Substitutions in a minibinder against Acb1

The target was the anti-CBASS protein Acb1 from Yersinia phage phiR1-RT.

Target sequence: MLTFDEAAEGLYVAAKYSELTLDAIEMLQRELKVPNPVPREKIHSTICYSRVMVPYSVASGSFEVATSGHLEVWNHGSSPLLVLVLDSDYLRCRHQYARAIGATHDFQDYTPHITLSYNVGVLKYPKEKYPIRVVLDREYKEPLKLDWADDLK

Starting binder sequence: SVNVDGMSEEEKAELHSREMRRAERLFKLAMAKGDDEEIDRYIDQLYDRYEMAVKHGANEFDIAMLEELIARLEAAR

Computed backbone of the complex, before any changes:
């Protein structure tokens, strides 16, 4: 049953990246011939997906947040997802900042990443550490709309 | 999140149908407002939720519901 009292707003926070970083991500997608690549304008990393609103302050400035990562395939849905998992103390700390002021997280772990494809098919990809300079352009936040995701407990 | 343990297949199907109708109605209201940026952000938030559910091998019902919701909303856009 739908009610408006079940449409509480949460918090969504994402990292958006510099043009140079977006160039590097597009180059990675092209070099690996990634099927169904996530478009440039959708490239980001989620910092916080919280079912409760908290007074998160977005970071000031633009700076390097990772110098490497590795590729993983996440394959528990109907299509395999290709992601670049980032070696980013910054993103982990920002997530923990959100948690410390009361944000929720639906899962046990936080894995900072950039999604490269939502349907990679069968792709051979390098498993080793991938050097890549990831530069934050900005963080942004907005309310998380929960009215579609009513908890029917 | 939805706890489906102990539900019959009929109960799961009814829950799924209700959630799909609710989500489609809310999405159509947003479409009628004509705010393309809000619609894009809503779909982006669903993708972010979906990838975390897939990462952690969450409840198959939740993953299937998110996949169908995203597919329907993408088709309706």
């Amino acid at each position: 049953m739908l009610t408006f009292d079940e449409a509480a707003e949460g918090l969504y926070v994402a990292a958006k990246y510099s043009e140079l970083t977006l160039d590097a991500i597009e180059m990675l997608q092209r070099e690996l011939k990634v099927p169904n690549p996530v478009p440039r304008e959708k490239i980001h990393s989620t910092i916080c997906y919280s079912r409760v609103m908290v007074p998160y302050s977005v970071a000031s400035g633009s700076f390097e947040v990772a110098t490497s990562g590795h590729l993983e395939v996440w394959n528990h849905g109907s299509s395999p997802l290709l992601v670049l998992v980032l070696d980013s103390d910054y993103l982990r700390c920002r997530h923990q900042y959100a948690r410390a002021i009361g944000a929720t997280h639906d899962f046990q772990d936080y894995t900072p990443h950039i999604t490269l494809s939502y349907n990679v098919g069968v792709l051979k990809y390098p498993k080793e550490k991938y050097p890549i300079r990831v530069v934050l352009d900005r963080e942004y936040k907005e309310p998380l709309k929960l009215d579609w995701a009513d908890d029917l407990k | 999140s939805v706890n489906v343990d102990g539900m019959s297949e009929e109960e799961k199907a009814e829950l799924h149908s209700r959630e799909m109708r609710r989500a489609e109605r809310l999405f159509k209201l947003a479409m009628a407002k004509g705010d393309d940026e809000e619609i894009d952000r809503y779909i982006d938030q669903l993708y972010d939720r979906y990838e975390m559910a897939v990462k952690h091998g969450a409840n198959e019902f939740d993953i299937a519901m998110l996949e169908e919701l995203i597919a329907r909303l993408e088709a309706a856009r």

All structures and binding effects were computed, not measured.

1. Y47→V + R49→N + M52→T gave a decline in predicted affinity from the starting design, which remained the template. On the binder's second helix, Y47 had rested against target Y118, M52 against target F107, and R49 against target Y49 and F107, with a salt bridge to target D106. The variant could not be placed reliably, so its contacts were unknown. The shorter side chains may have fallen short of these aromatic rings, but no one substitution could be blamed.

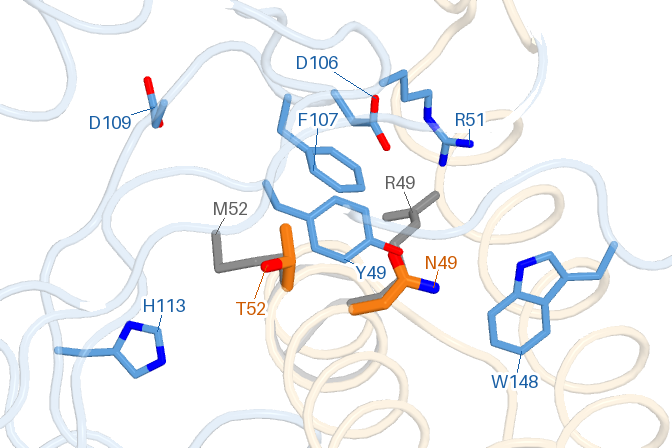
R49→N and M52→T near target Y49, D106 and F107, with old side chains gray, new ones orange and target residues blue. The close-ups each come from a single predicted structure, whose polar contacts are dashed; a bond that most other predictions lack is treated as absent in the text.

2. In the E19→L + D48→S + D62→Y variant, the modelled interaction was strengthened, and this became the template. L19, on the first helix, kept the contact with target L152 and added target D151. On the third helix, Y62 also reached target L152, where the aspartate had lacked a steady partner. S48, on the second helix, kept the hydrogen bond to target T46, gave up those to target Y12 and H44, and lay against target Y12 and Y49. Replacing carboxylates with more hydrophobic groups around a leucine plausibly helped, although the substitutions were not separated.

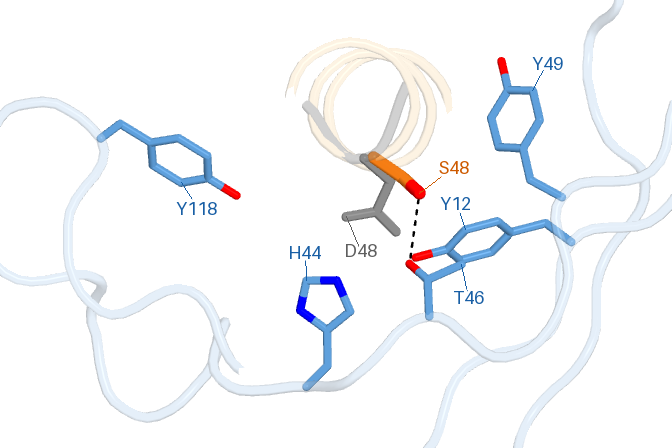
D48→S beside target Y12, H44, T46 and Y49.

3. Compared with the template, the binder carrying Q45→V + E51→F showed a large loss of predicted affinity. Both positions lay on the second helix. Q45 had hydrogen-bonded to target E142 and the backbone of target P143 and K145, and E51 to target H113, T115 and Y118. No trustworthy pose emerged, but neither new side chain could have made those bonds, which was a likely cause of the loss.

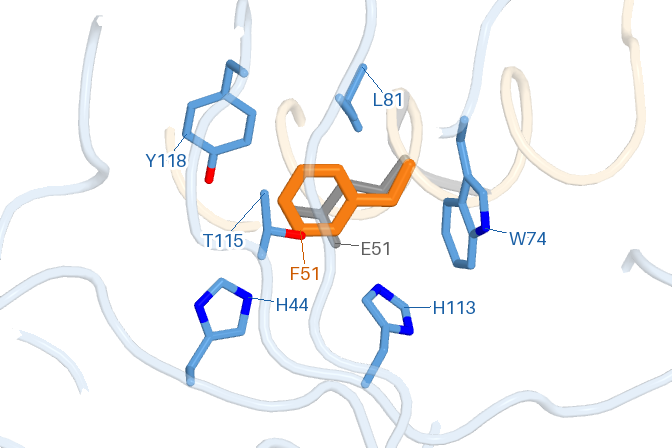
E51→F among target W74, H113, T115 and Y118.

4. The predicted affinity conferred by Y42→F + Y47→V roughly equalled that of the template, which was kept. On the second helix, F42 still met target W148 but no longer target K145, and V47 still touched target Y118. The binder shifted, and its L19 parted from target L152. Neither tyrosine seemed essential here, which pointed tentatively to position 49 or 52 as the trouble in variant 1.

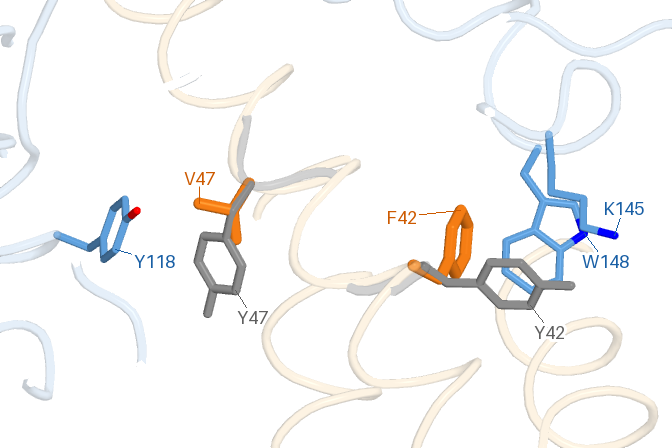
Y42→F and Y47→V with target Y118, K145 and W148.

5. L29→E + E38→D + S48→N brought a decline from the template in computed affinity. L29 on the first helix and E38 on the second had only grazed target L2 and K145, respectively, and their replacements found no lasting partner. N48 hydrogen-bonded to target Y12 and H44 instead of target T46. The original aspartate had also bonded to that pair, and both residues belonged to designs that trailed the one with serine. Small size may therefore have mattered more here than hydrogen bonding, though position 48 never changed alone.

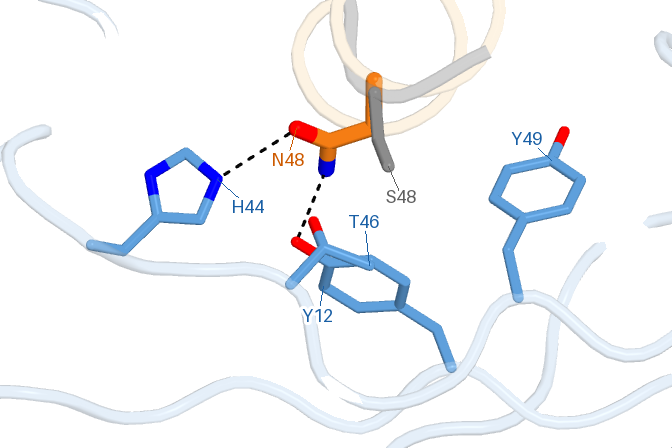
S48→N with target Y12, H44, T46 and Y49.

6. In the K55→M + E67→Y variant, the predicted interaction was weakened relative to the template. M55, late in the second helix, lay against target W74 and T111 as the lysine had. The clearer change was on the third helix, where E67 had hydrogen-bonded to both the side chain and backbone of target S78, whereas Y67 merely brushed target S79. Losing the carboxylate's hold on that loop was the likelier explanation.

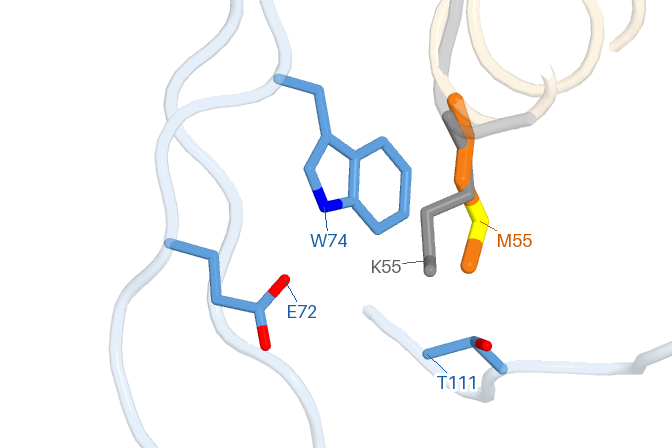
K55→M near target E72, W74 and T111.

7. Compared with the template, the binder carrying L29→V + K55→I showed essentially no change in predicted affinity and was not carried forward. V29 stayed at the margin, just reaching target D5 and E6, while I55 preserved the contacts with target W74 and T111. An aliphatic side chain could apparently stand in for lysine, although a new salt bridge from binder K33 to target E6 might have masked a cost.

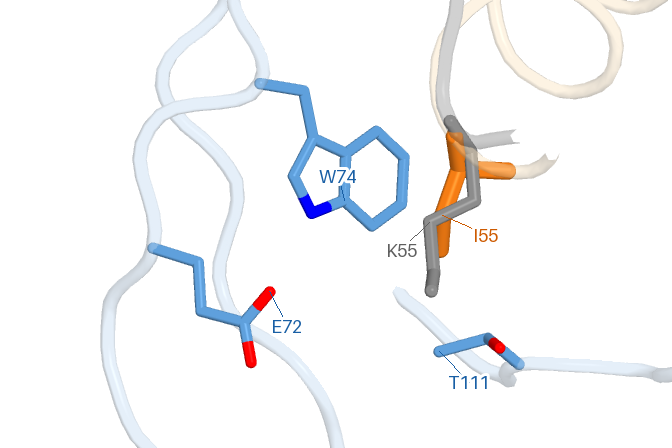
K55→I near target E72, W74 and T111.

8. The modelled affinity conferred by E51→F + Y62→I trailed that of the template by a wide margin. E51 had bonded to target H113, T115 and Y118, and Y62 had leaned on target L152; the variant had no dependable pose to compare. This repeated the result of variant 3 with a different accompanying substitution, strongly suggesting that a phenyl ring could not replace the carboxylate among those polar groups.

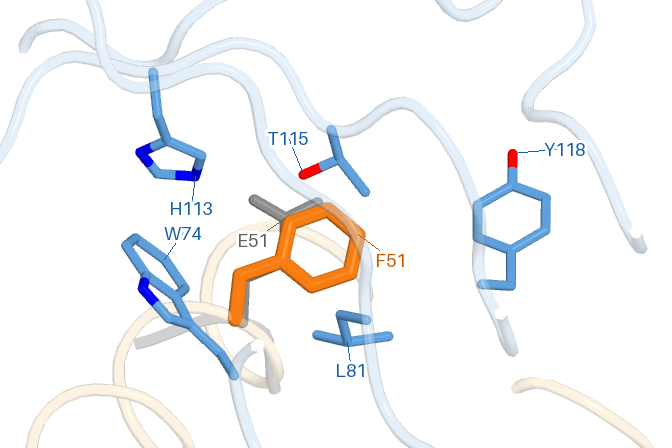
E51→F with target L81, H113, T115 and Y118.

9. V2→E + Y42→A produced a decline from the template in expected affinity. In the binder's N-terminal loop, V2 had touched target D151, whereas E2 lay against target D106 and hydrogen-bonded to the backbone of target F107. A42 touched target L146 in place of target K145 and W148. Since phenylalanine had been tolerated at 42, removing the ring may have cost useful packing, but the relocated terminus could equally have contributed.

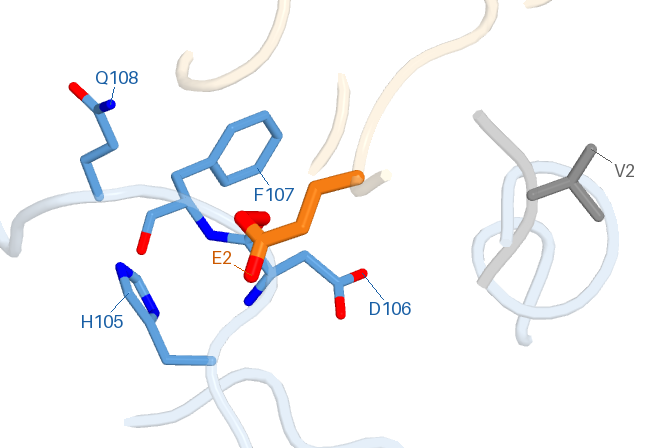
V2→E near target D106 and F107, with the old binder laid onto the new pose.

10. In the Q45→R + Y62→M variant, the computed interaction was strengthened, making this the template. R45 stayed against target Y12 and L144, hydrogen-bonded to that tyrosine, and formed a salt bridge with target E142, where glutamine had offered a neutral hydrogen bond. M62 retained target L152, while nearby binder F61 and M65 gained contacts with target L152 and W148, respectively. Charge pairing, fuller packing by the third helix, or both probably outweighed the loss of Q45's bonds to the target backbone and S48's bond to target T46.

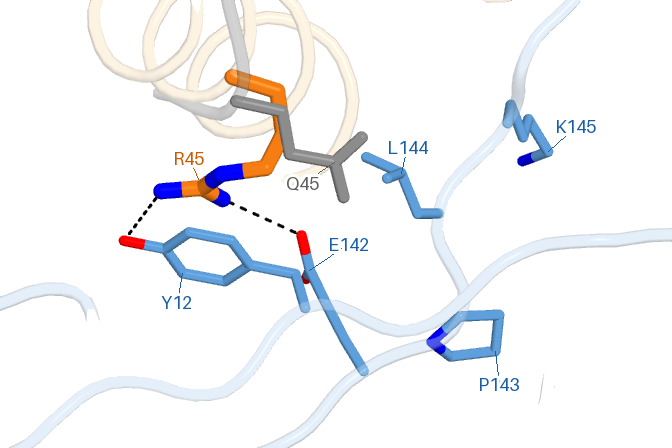
Q45→R among target Y12, E142 and L144.

11. Compared with the template, the binder carrying L46→I + M52→Y showed a loss of predicted affinity. On the second helix, I46 met target W148 as leucine had. Y52 kept methionine's contact with target F107, reached target H105 and H113, and hydrogen-bonded to the backbone of target T111. Meanwhile, binder R49 lost its packing against target Y49 and its salt bridge to target D106. The rigid ring may have won its new contacts at the expense of the neighbouring fit, although the branched isoleucine could not be excluded.

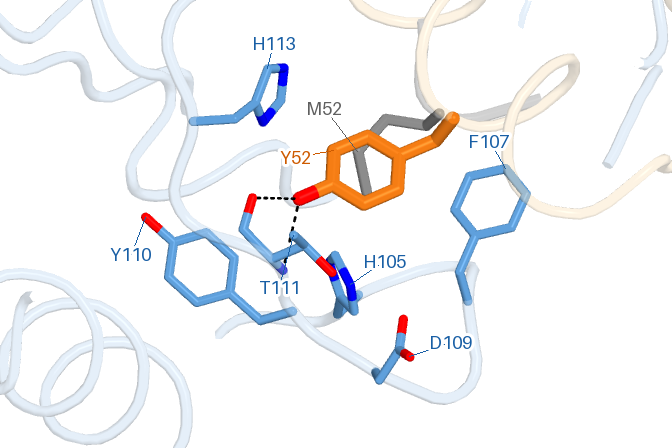
M52→Y among target H105, F107, T111 and H113.

12. The predicted affinity conferred by H56→N + N59→H slightly exceeded that of the template, and both substitutions were carried forward. At the end of the second helix, N56 touched target F107 as histidine had. In the following loop, H59 had no persistent partner, where asparagine had skimmed target K153. Elsewhere, binder K55 gained a salt bridge to target E72 and binder R49 lost one to target D106. The contacts did not clearly explain the small gain.

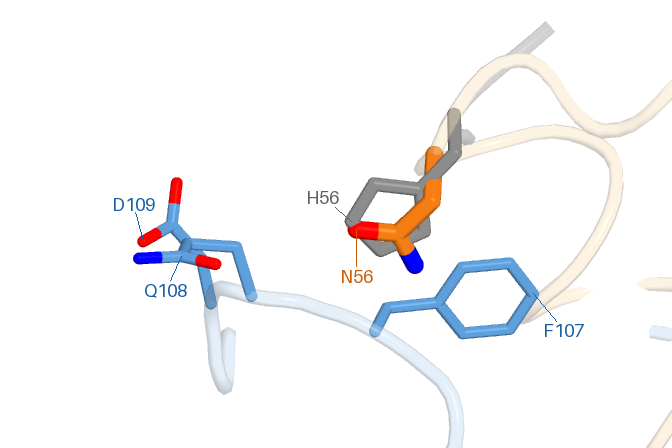
H56→N beside target F107, Q108 and D109.

13. L26→M + K55→Y + E67→V led to a decline from the template in modelled affinity. On the first helix, position 26 exchanged target F4 for target D147. Y55 still lay against target W74 and T111 and hydrogen-bonded to the latter, but gave up the salt bridge to target E72. V67 touched target S79 and lacked glutamate's hydrogen bonds to target S78. That echoed variant 6 and supported a role for E67, with the caveat that K55 had changed both times.

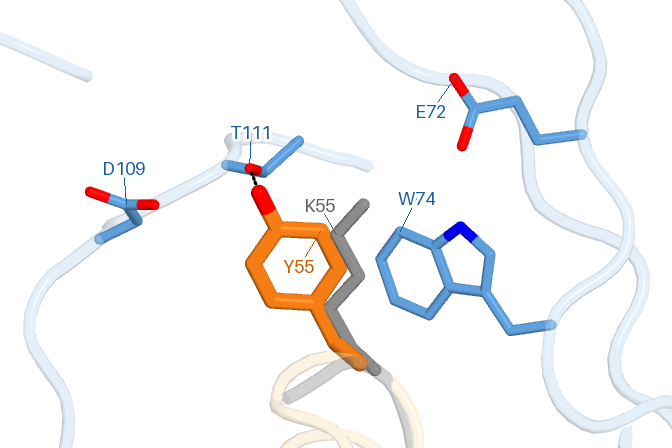
K55→Y with target E72, W74 and T111.

14. In the D40→E + K55→P + M62→Y variant, the predicted interaction was weakened relative to the template. E40, on the second helix, preserved the salt bridge to target K42. Y62 kept target L152 and traded target K153 for packing and a backbone hydrogen bond at target A149. P55 retained target W74 but lost target E72 and T111. Proline, lacking an amide hydrogen, may also have disturbed the helix, though its effect could not be separated from the others.

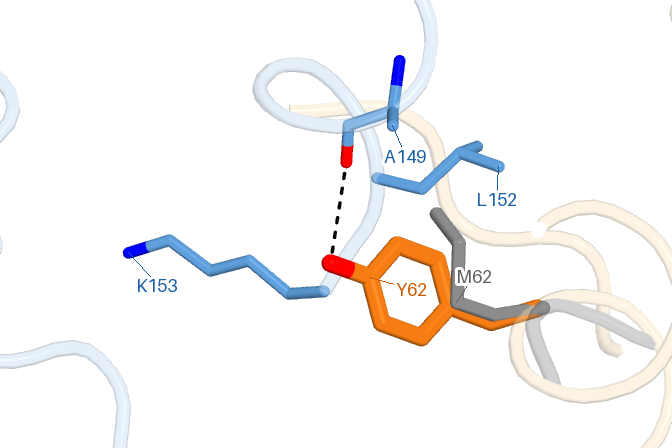
M62→Y near target A149, L152 and K153.

The best design was variant 12, which carried E19→L + Q45→R + D48→S + H56→N + N59→H + D62→M relative to the start. It was predicted to bind far better than the starting design, with moderate confidence in the modelled interface.

Final binder sequence: SVNVDGMSEEEKAELHSRLMRRAERLFKLAMAKGDDEEIDRYIDRLYSRYEMAVKNGAHEFMIAMLEELIARLEAAR

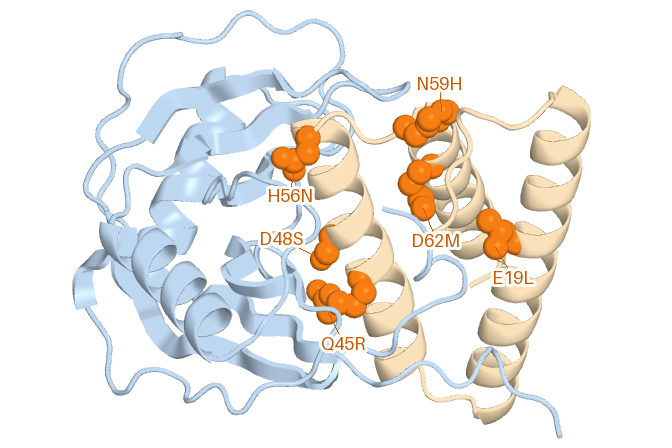
The whole final complex, with the target pale blue, the binder pale orange and side chains that differ from the start as orange spheres.

The predictions favored an interface carried mainly by the binder's second helix. The best-supported preference was glutamate at 51, bonded to target H113, T115 and Y118. More tentatively, since substitutions always came in groups, they favored arginine at 45 opposite target E142, a small serine at 48, and long, flexible R49 and M52 against target Y49 and F107. Position 55 suited an aliphatic stretch against target W74, with lysine also able to pair with target E72, while position 47 tolerated valine.

Around that helix, the predictions favored hydrophobic side chains at 19 and 62 beside the target's C-terminal segment bearing W148 and L152, and glutamate at 67 to hold target S78. They argued most strongly against phenylalanine at 51, and less firmly against alanine at 42, tyrosine at 52, proline at 55 and loss of the carboxylate at 67. Added contacts alone were a poor guide to predicted affinity, particularly when established ones were lost in exchange.